Nanobody design against a TF-B3 domain-containing protein from Rubroshorea leprosula

Target sequence: MAAIFEHRKIESNDLGNDELKFPVDAILTNLSPEDHSNLSSGKSPELVVKDDQGGTHRLTIKNQSGKICFTYGWKKFINEKAIKKNDEISLYREDNHFDPGAQCTYRIEVKKAKRDR

Starting nanobody (the binder, numbered sequentially along its chain): DVQLVESGGGLVQPGGSLRLSCAASGDTTRIFLMGWYRQAPGKQRELVATINNDGKTNYADSVKGRFTISRDNAKNTVYLQMNSLRPEDTAVYYCNAPVRRTEYEVKFYWGQGTLVTVSS

Backbone model:
């Protein structure tokens, strides 16, 4: 399992725009080959993302004029996890070599800002 | 701007080998990843392999164990060693370099392509 990015701090625009922008070095280096290919061909692949509580989420990734974002499904995810400004997101790619027909999966971790303690 | 120039394509028999090269020139300091795509007639362009500045590689499942991507940082050049070639590897192979404009913005640069034909 390889980190795509860690401790990405959530800003107001991530909540209001229904999109999460990615650092381009990290995301393009670490996407699965299939997801990378679909994204570069102008498609918007749906990533299968598991959380640390057994939940599975489907988040669309899109290249919008050079900005790579989660788009569809992001608002639902932030609502389900009650994500607020200054919370942190970490994203990882899971290696799935045993099932070559299976879609590559990702893991997401949410770290709540300490204000919730 | 960045320019990418591929070379090394050709005609080879099944089971044969080829080595592709891609030289980057211009404003190369913001290149963080280089890679190879291929496009067969009537098919979508697909990622074959990437390598980042630290040497971390990523391969399509269809080429794992047969293709090796490498780079010479001093020359801003990446290579694709293609072994055990099959007819289905026949395609135009394109070099690609995403170039960071900001932390969150990228521009993709592409080479002209080099044809690889695997046929008996």
């Amino acid at each position: 399992m390889a980190a795509i990015f860690e401790h990405r701090k959530i800003e107001s625009n991530d909540l209001g725009n229904d999109e999460l922008k990615f650092p381009v070095d990290a995301i393009l280096t670490n996407l699965s080959p299939e997801d990378h290919s679909n994204l570069s061909s102008g498609k918007s692949p749906e990533l299968v993302v598991k959380d640390d509580q057994g939940g599975t989420h489907r988040l669309t990734i899109k290249n919008q004029s050079g900005k790579i974002c989660f788009t569809y499904g992001w608002k639902k995810f932030i609502n389900e996890k009650a994500i607020k400004k200054n919370d942190e997101i970490s994203l990882y790619r899971e290696d799935n070599h045993f099932d070559p027909g299976a879609q590559c999966t990702y893991r997401i971790e949410v770290k709540k800002a300490k204000r919730d303690r | 701007d960045v320019q990418l120039v591929e070379s090394g394509g050709g005609l080879v028999q099944p089971g044969g080998s080829l080595r592709l090269s891609c030289a980057a020139s211009g404003d190369t300091t913001r290149i963080f990843l280089m890679g190879w795509y291929r496009q067969a007639p009537g098919k979508q362009r697909e990622l074959v392999a990437t390598i980042n500045n630290d040497g971390k590689t990523n391969y399509a499942d269809s080429v794992k164990g047969r293709f090796t991507i490498s780079r010479d940082n001093a020359k801003n050049t990446v290579y694709l060693q293609m072994n055990s070639l099959r007819p289905e590897d026949t395609a135009v192979y394109y070099c690609n370099a995403p170039v960071r404009r900001t932390e969150y913005e990228v521009k993709f640069y592409w080479g002209q392509g080099t044809l690889v034909t695997v046929s008996s």

All structures and binding effects below came from computation, not measurement.

Round 1. The binder received p.Asn58Asp in CDR2, with p.Thr102Ser and p.Glu103Tyr in CDR3. Asn58 had contacted target Leu31, Pro33 and Arg93, Thr102 grazed target Val24, and Glu103 lay against target Pro23. Relative to the start, this variant was predicted to bind better, and it became the current lead. Asp58 formed a salt bridge with Arg93, while Tyr103 preserved the Pro23 packing and a backbone hydrogen bond to Val24. Charge pairing plausibly helped, though the changes were not separated.

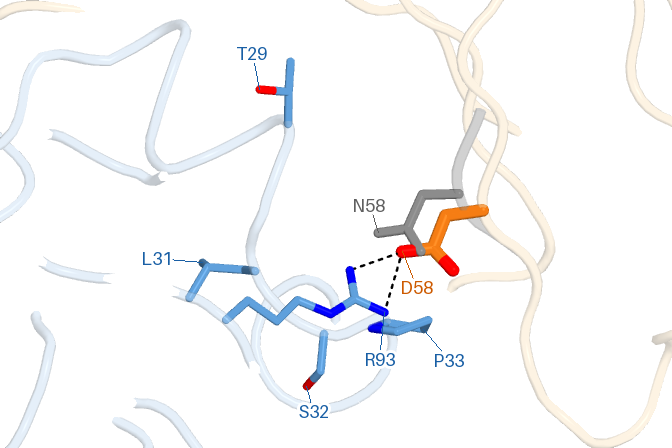
The p.Asn58Asp change (old side chain gray, new orange) near target Leu31, Pro33 and Arg93 (blue). Here and below, any dashes link polar atoms that lie close in one sampled model; the description keeps to bonds found in a majority of the models.

Round 2. The change p.Thr29Ser altered a CDR1 residue with no persistent target contact. It made for an essentially unchanged binder in the predictions and was not kept. Ser29 also stayed clear of the target, so the missing methyl group probably mattered little.

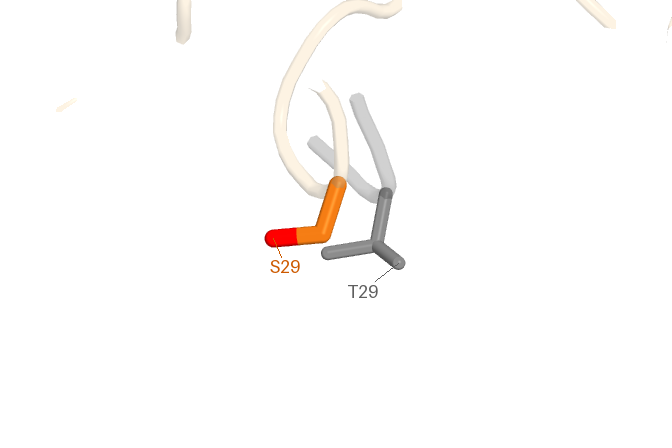
The p.Thr29Ser change, with no target residue close enough to draw.

Round 3. In CDR3, p.Tyr104Thr accompanied p.Phe108Trp. Tyr104 had covered target Lys21, Phe22 and Pro23, and Phe108 rested on target Leu28. The computed verdict was detrimental, and the current lead stood. Trp108 additionally reached target His36 and Ser40, but Thr104 only skimmed the surface. Losing the broad ring at 104 may have outweighed any gain.

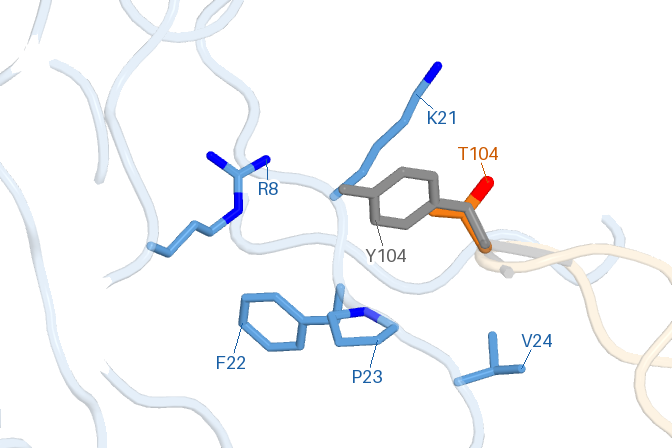
The p.Tyr104Thr change near target Lys21, Phe22 and Pro23.

Round 4. In CDR1, p.Phe32Trp joined p.Leu33Gly. Phe32 had packed against target Val24, Asp25 and Leu28, and Leu33 against Leu28. With both changes, the binder was expected to bind far less avidly, and they were dropped. Trp32 hydrogen-bonded to Asp25 but left Val24, and Gly33 lost contact. Thinner hydrophobic cover on this target helix was a likely cost.

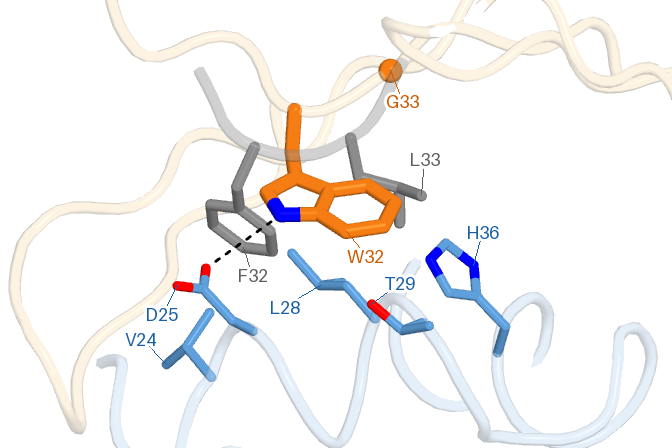
The p.Phe32Trp and p.Leu33Gly changes near target Val24, Asp25 and Leu28.

Round 5. The changes were p.Leu33Asn and p.Glu105Asn, at residues touching target Leu28 and Gly66, respectively. The variant underperformed the current lead in the predictions and was discarded. Asn105 gained a hydrogen bond to the target's Ser65 backbone, but Asn33 only brushed Leu28. A polar amide probably suited that hydrophobic neighbor poorly.

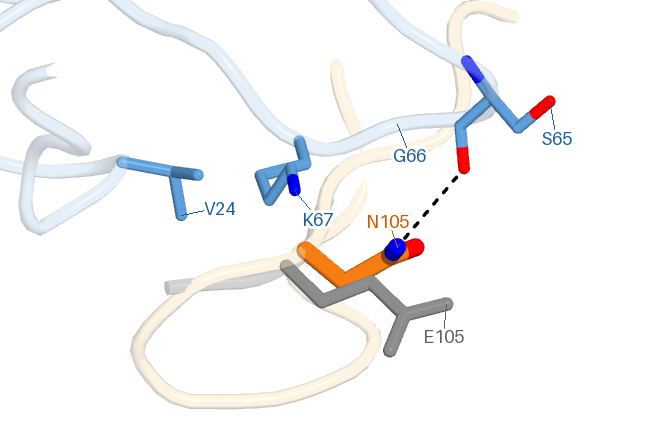
The p.Glu105Asn change near target Ser65, Gly66 and Lys67.

Round 6. This round combined p.Tyr59Pro, p.Arg100Ser and p.Val106Ile. Tyr59 had grazed target Pro33, Arg100 formed a salt bridge with target Asp25, and Val106 contacted target Val24, Leu28 and Gly66. In silico, predicted affinity declined sharply, so the current lead remained. Ile106 kept those contacts and added target Ile68, but Ser100 could not pair charges. That loss, or backbone strain from Pro59, could have been responsible.

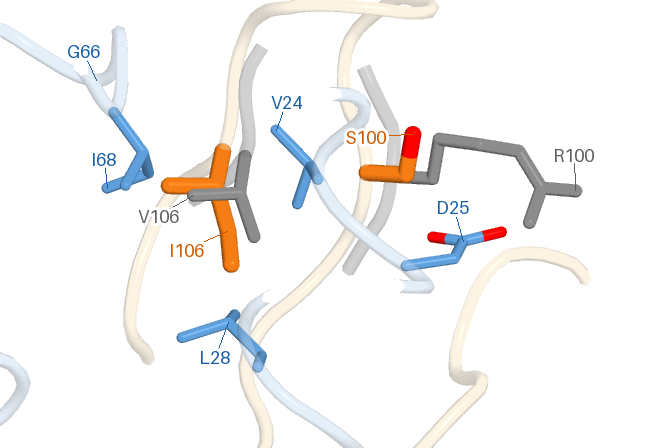
The p.Val106Ile and p.Arg100Ser changes near target Val24, Asp25, Leu28 and Ile68.

Round 7. The binder received p.Asn52Trp, p.Tyr104Leu and p.Phe108Leu. Asn52 had lightly touched target Thr29, while the CDR3 rings packed against target Lys21 to Pro23 and Leu28. Relative to the current lead, this variant was predicted to bind far worse, and it was set aside. No reliable binding pose emerged, so contacts could not distinguish crowding at 52 from loss of the rings.

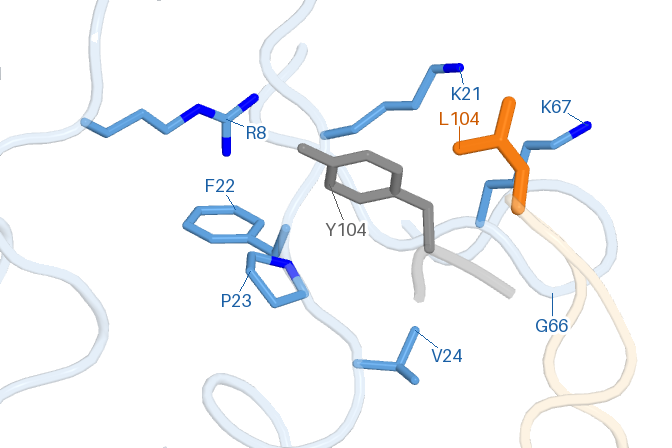
The p.Tyr104Leu change, overlaid on the earlier pose near target Lys21, Phe22 and Pro23.

Round 8. The single change p.Phe108Arg replaced the ring resting on target Leu28. It made for a much worse predicted binder and was not retained. The complex could not be modelled with confidence, but a charged side chain was plausibly unwelcome beside that leucine.

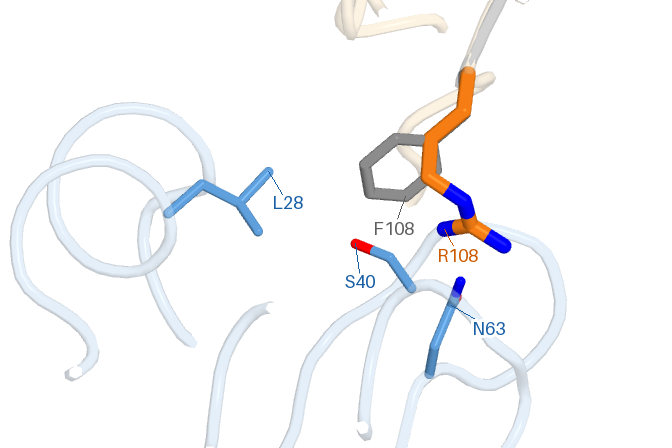
The p.Phe108Arg change, overlaid on the earlier pose near target Leu28, Ser40 and Asn63.

Round 9. At the same position beside target Leu28, p.Phe108Tyr added a hydroxyl. The computed verdict was beneficial, making this the current lead. Tyr108 traded Leu28 for packing against target Ser40 and a hydrogen bond to target His36, which binder Tyr37 relinquished. Binder Val106 also reached target Ile68. A ring with a polar tip apparently suited this partly polar patch.

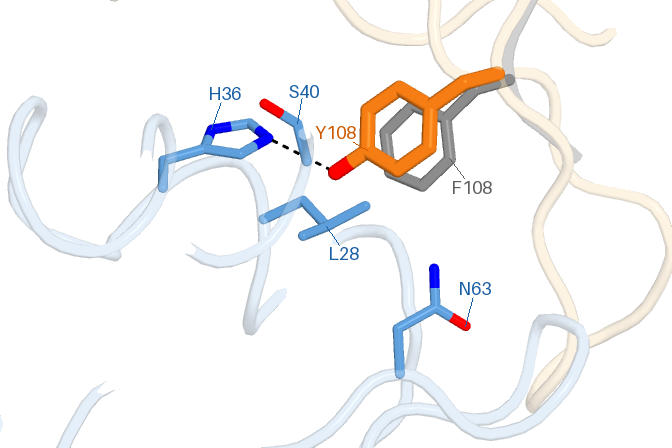
The p.Phe108Tyr change near target Leu28, His36 and Ser40.

Round 10. Next, p.Phe32Met was paired with p.Tyr108Ser. Phe32 had covered target Val24, Asp25 and Leu28, while Tyr108 engaged target His36 and Ser40. With these changes, the binder was expected to bind much less avidly, and neither was kept. Met32 retained only Val24, and Ser108 made no lasting contact, suggesting that a hydroxyl needed the ring's reach.

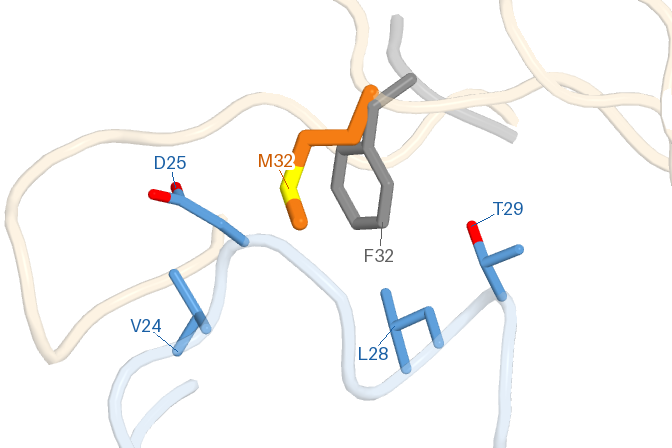
The p.Phe32Met change near target Val24, Asp25 and Leu28.

Round 11. The changes p.Tyr59Phe and p.Pro98Ala altered a CDR2 residue grazing target Pro33 and a CDR3 residue packed against target Leu28. The variant outperformed the current lead in the predictions and replaced it. Phe59 still only grazed Pro33, and Ala98 had no stable contact. The contacts did not explain the gain.

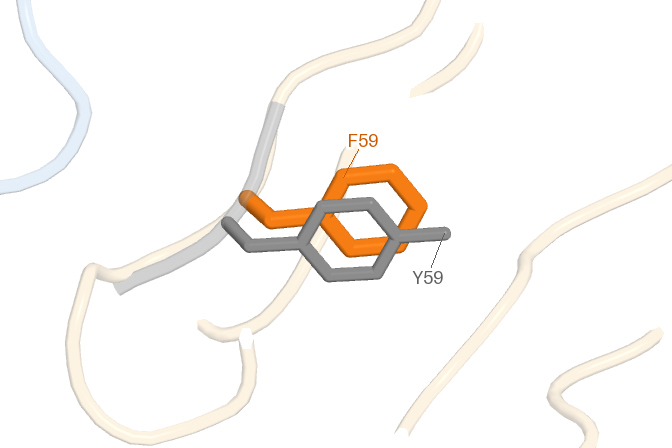
The p.Tyr59Phe change, with no target residue close enough to draw.

Round 12. Here p.Leu33Val accompanied p.Asp58Ser. Leu33 had packed against target Leu28 and Thr29, and Asp58 paired with target Arg93. In silico, modelled affinity fell steeply, and the current lead stood. The shorter Val33 lost its packing, and neutral Ser58 lost the salt bridge. Either loss could have contributed.

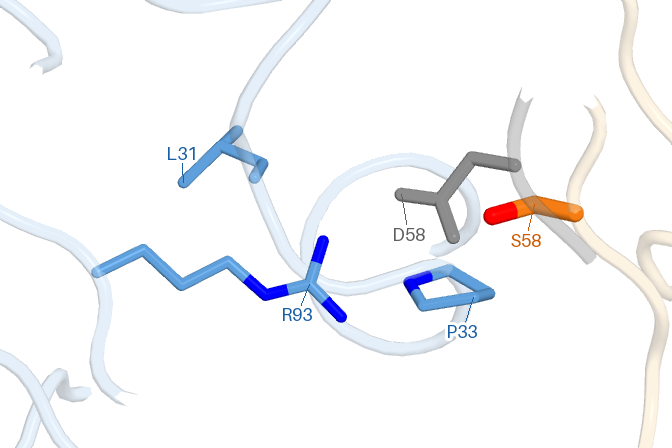
The p.Asp58Ser change near target Leu31, Pro33 and Arg93.

Round 13. The reversion p.Tyr108Phe removed the hydroxyl bonded to target His36. Relative to the current lead, the variant was predicted to bind worse, so Tyr108 stayed. Phe108 returned to target Leu28 and binder Tyr37 regained His36, while binder Glu105 lost a salt bridge with target Lys67. This supported the hydroxyl's value in a second sequence background.

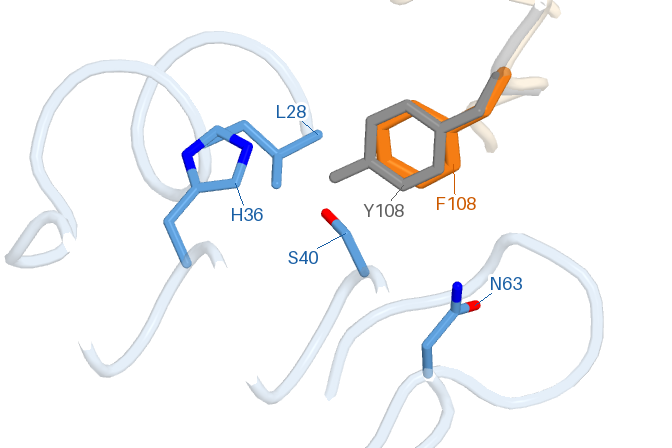
The p.Tyr108Phe change near target Leu28, His36 and Ser40.

Round 14. The change p.Phe32Thr replaced the ring spanning target Val24, Asp25, Leu28 and Thr29. It made for a far worse predicted binder and was dropped. Thr32 merely brushed Leu28, and binder Leu33 lost that residue too. Threonine was probably too small to cover the helix face.

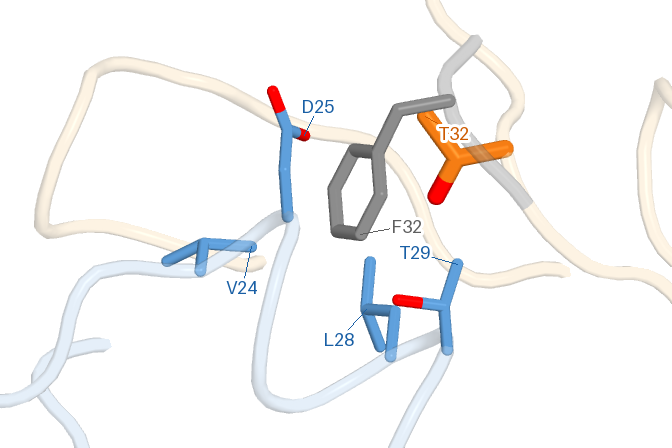
The p.Phe32Thr change near target Val24, Asp25, Leu28 and Thr29.

Round 15. In CDR3, p.Tyr103Phe altered the residue lying against target Pro23. The computed verdict was inconsequential, and Tyr103 remained. Phe103 preserved both that packing and the backbone hydrogen bond to target Val24, so this hydroxyl appeared dispensable.

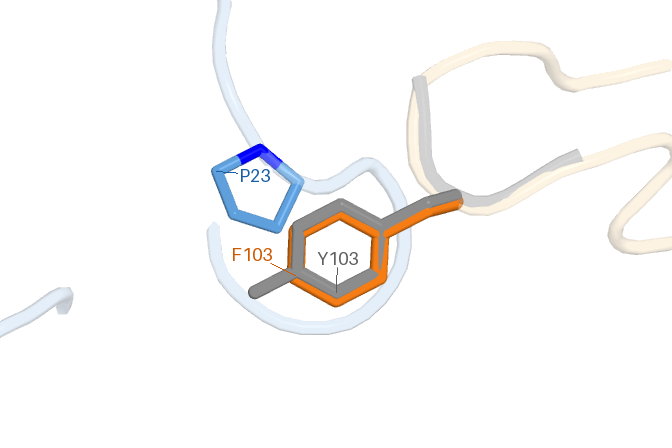
The p.Tyr103Phe change beside target Pro23.

Round 16. The binder received p.Asp58Arg, p.Tyr103Glu and p.Tyr108Phe, at residues engaging target Arg93, Pro23 and His36, respectively. With these changes, it was expected to bind far less avidly, and the current lead stood. Arg58 found new hydrogen bonds but placed a positive charge near Arg93. Glu103 lost the Pro23 packing, and Phe108 the His36 bond. Repulsion probably compounded those losses.

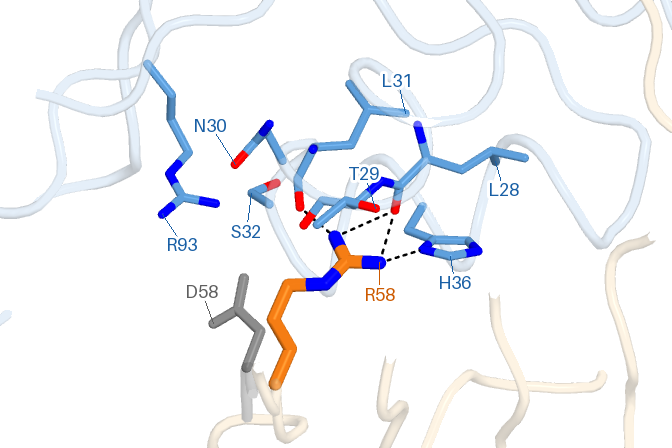
The p.Asp58Arg change near target Leu28, Thr29, Leu31, His36 and Arg93.

The best design came from round 11 and carried p.Asn58Asp, p.Tyr59Phe, p.Pro98Ala, p.Thr102Ser, p.Glu103Tyr and p.Phe108Tyr. It was predicted to bind far better than the start, with a confidently modelled interface.

Final sequence: DVQLVESGGGLVQPGGSLRLSCAASGDTTRIFLMGWYRQAPGKQRELVATINNDGKTDFADSVKGRFTISRDNAKNTVYLQMNSLRPEDTAVYYCNAAVRRSYYEVKYYWGQGTLVTVSS

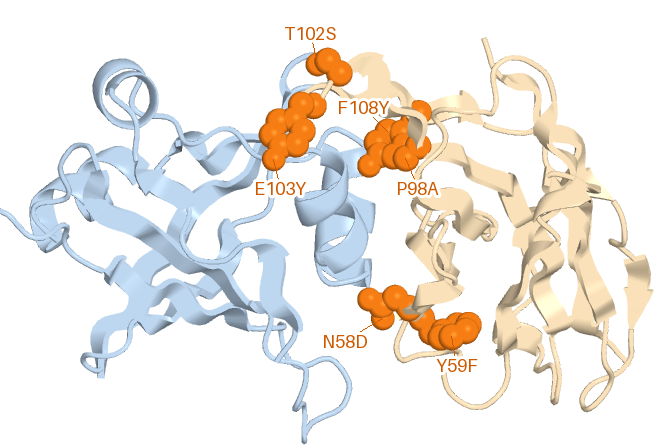
The final complex, with the target pale blue, the binder pale orange and side chains differing from the start as orange spheres.

For this target, the predictions favored hydrophobic cover of the helix bearing Val24, Leu28 and Thr29, supplied by binder Phe32, Leu33 and Val106. The clearest single-change evidence supported the ring at binder position 32 and a tyrosine at 108, whose hydroxyl could reach target His36.

Combined changes also pointed to aromatic rings at binder positions 103 and 104, over target Lys21 to Pro23, and to complementary charges: binder Asp58 with target Arg93, Arg100 with target Asp25, and Glu105 with target Lys67. CDR3 backbone bonds to target Val24 and Gly66 completed the modelled interface, along with binder Tyr37, Gln44, Leu47 and Lys56, which were never varied.

The predictions argued against a small side chain at binder position 32 and arginine at 108. Less directly, they disfavored shrinking 33 or 104, neutralizing 58 or 100, and placing a positive charge beside target Arg93.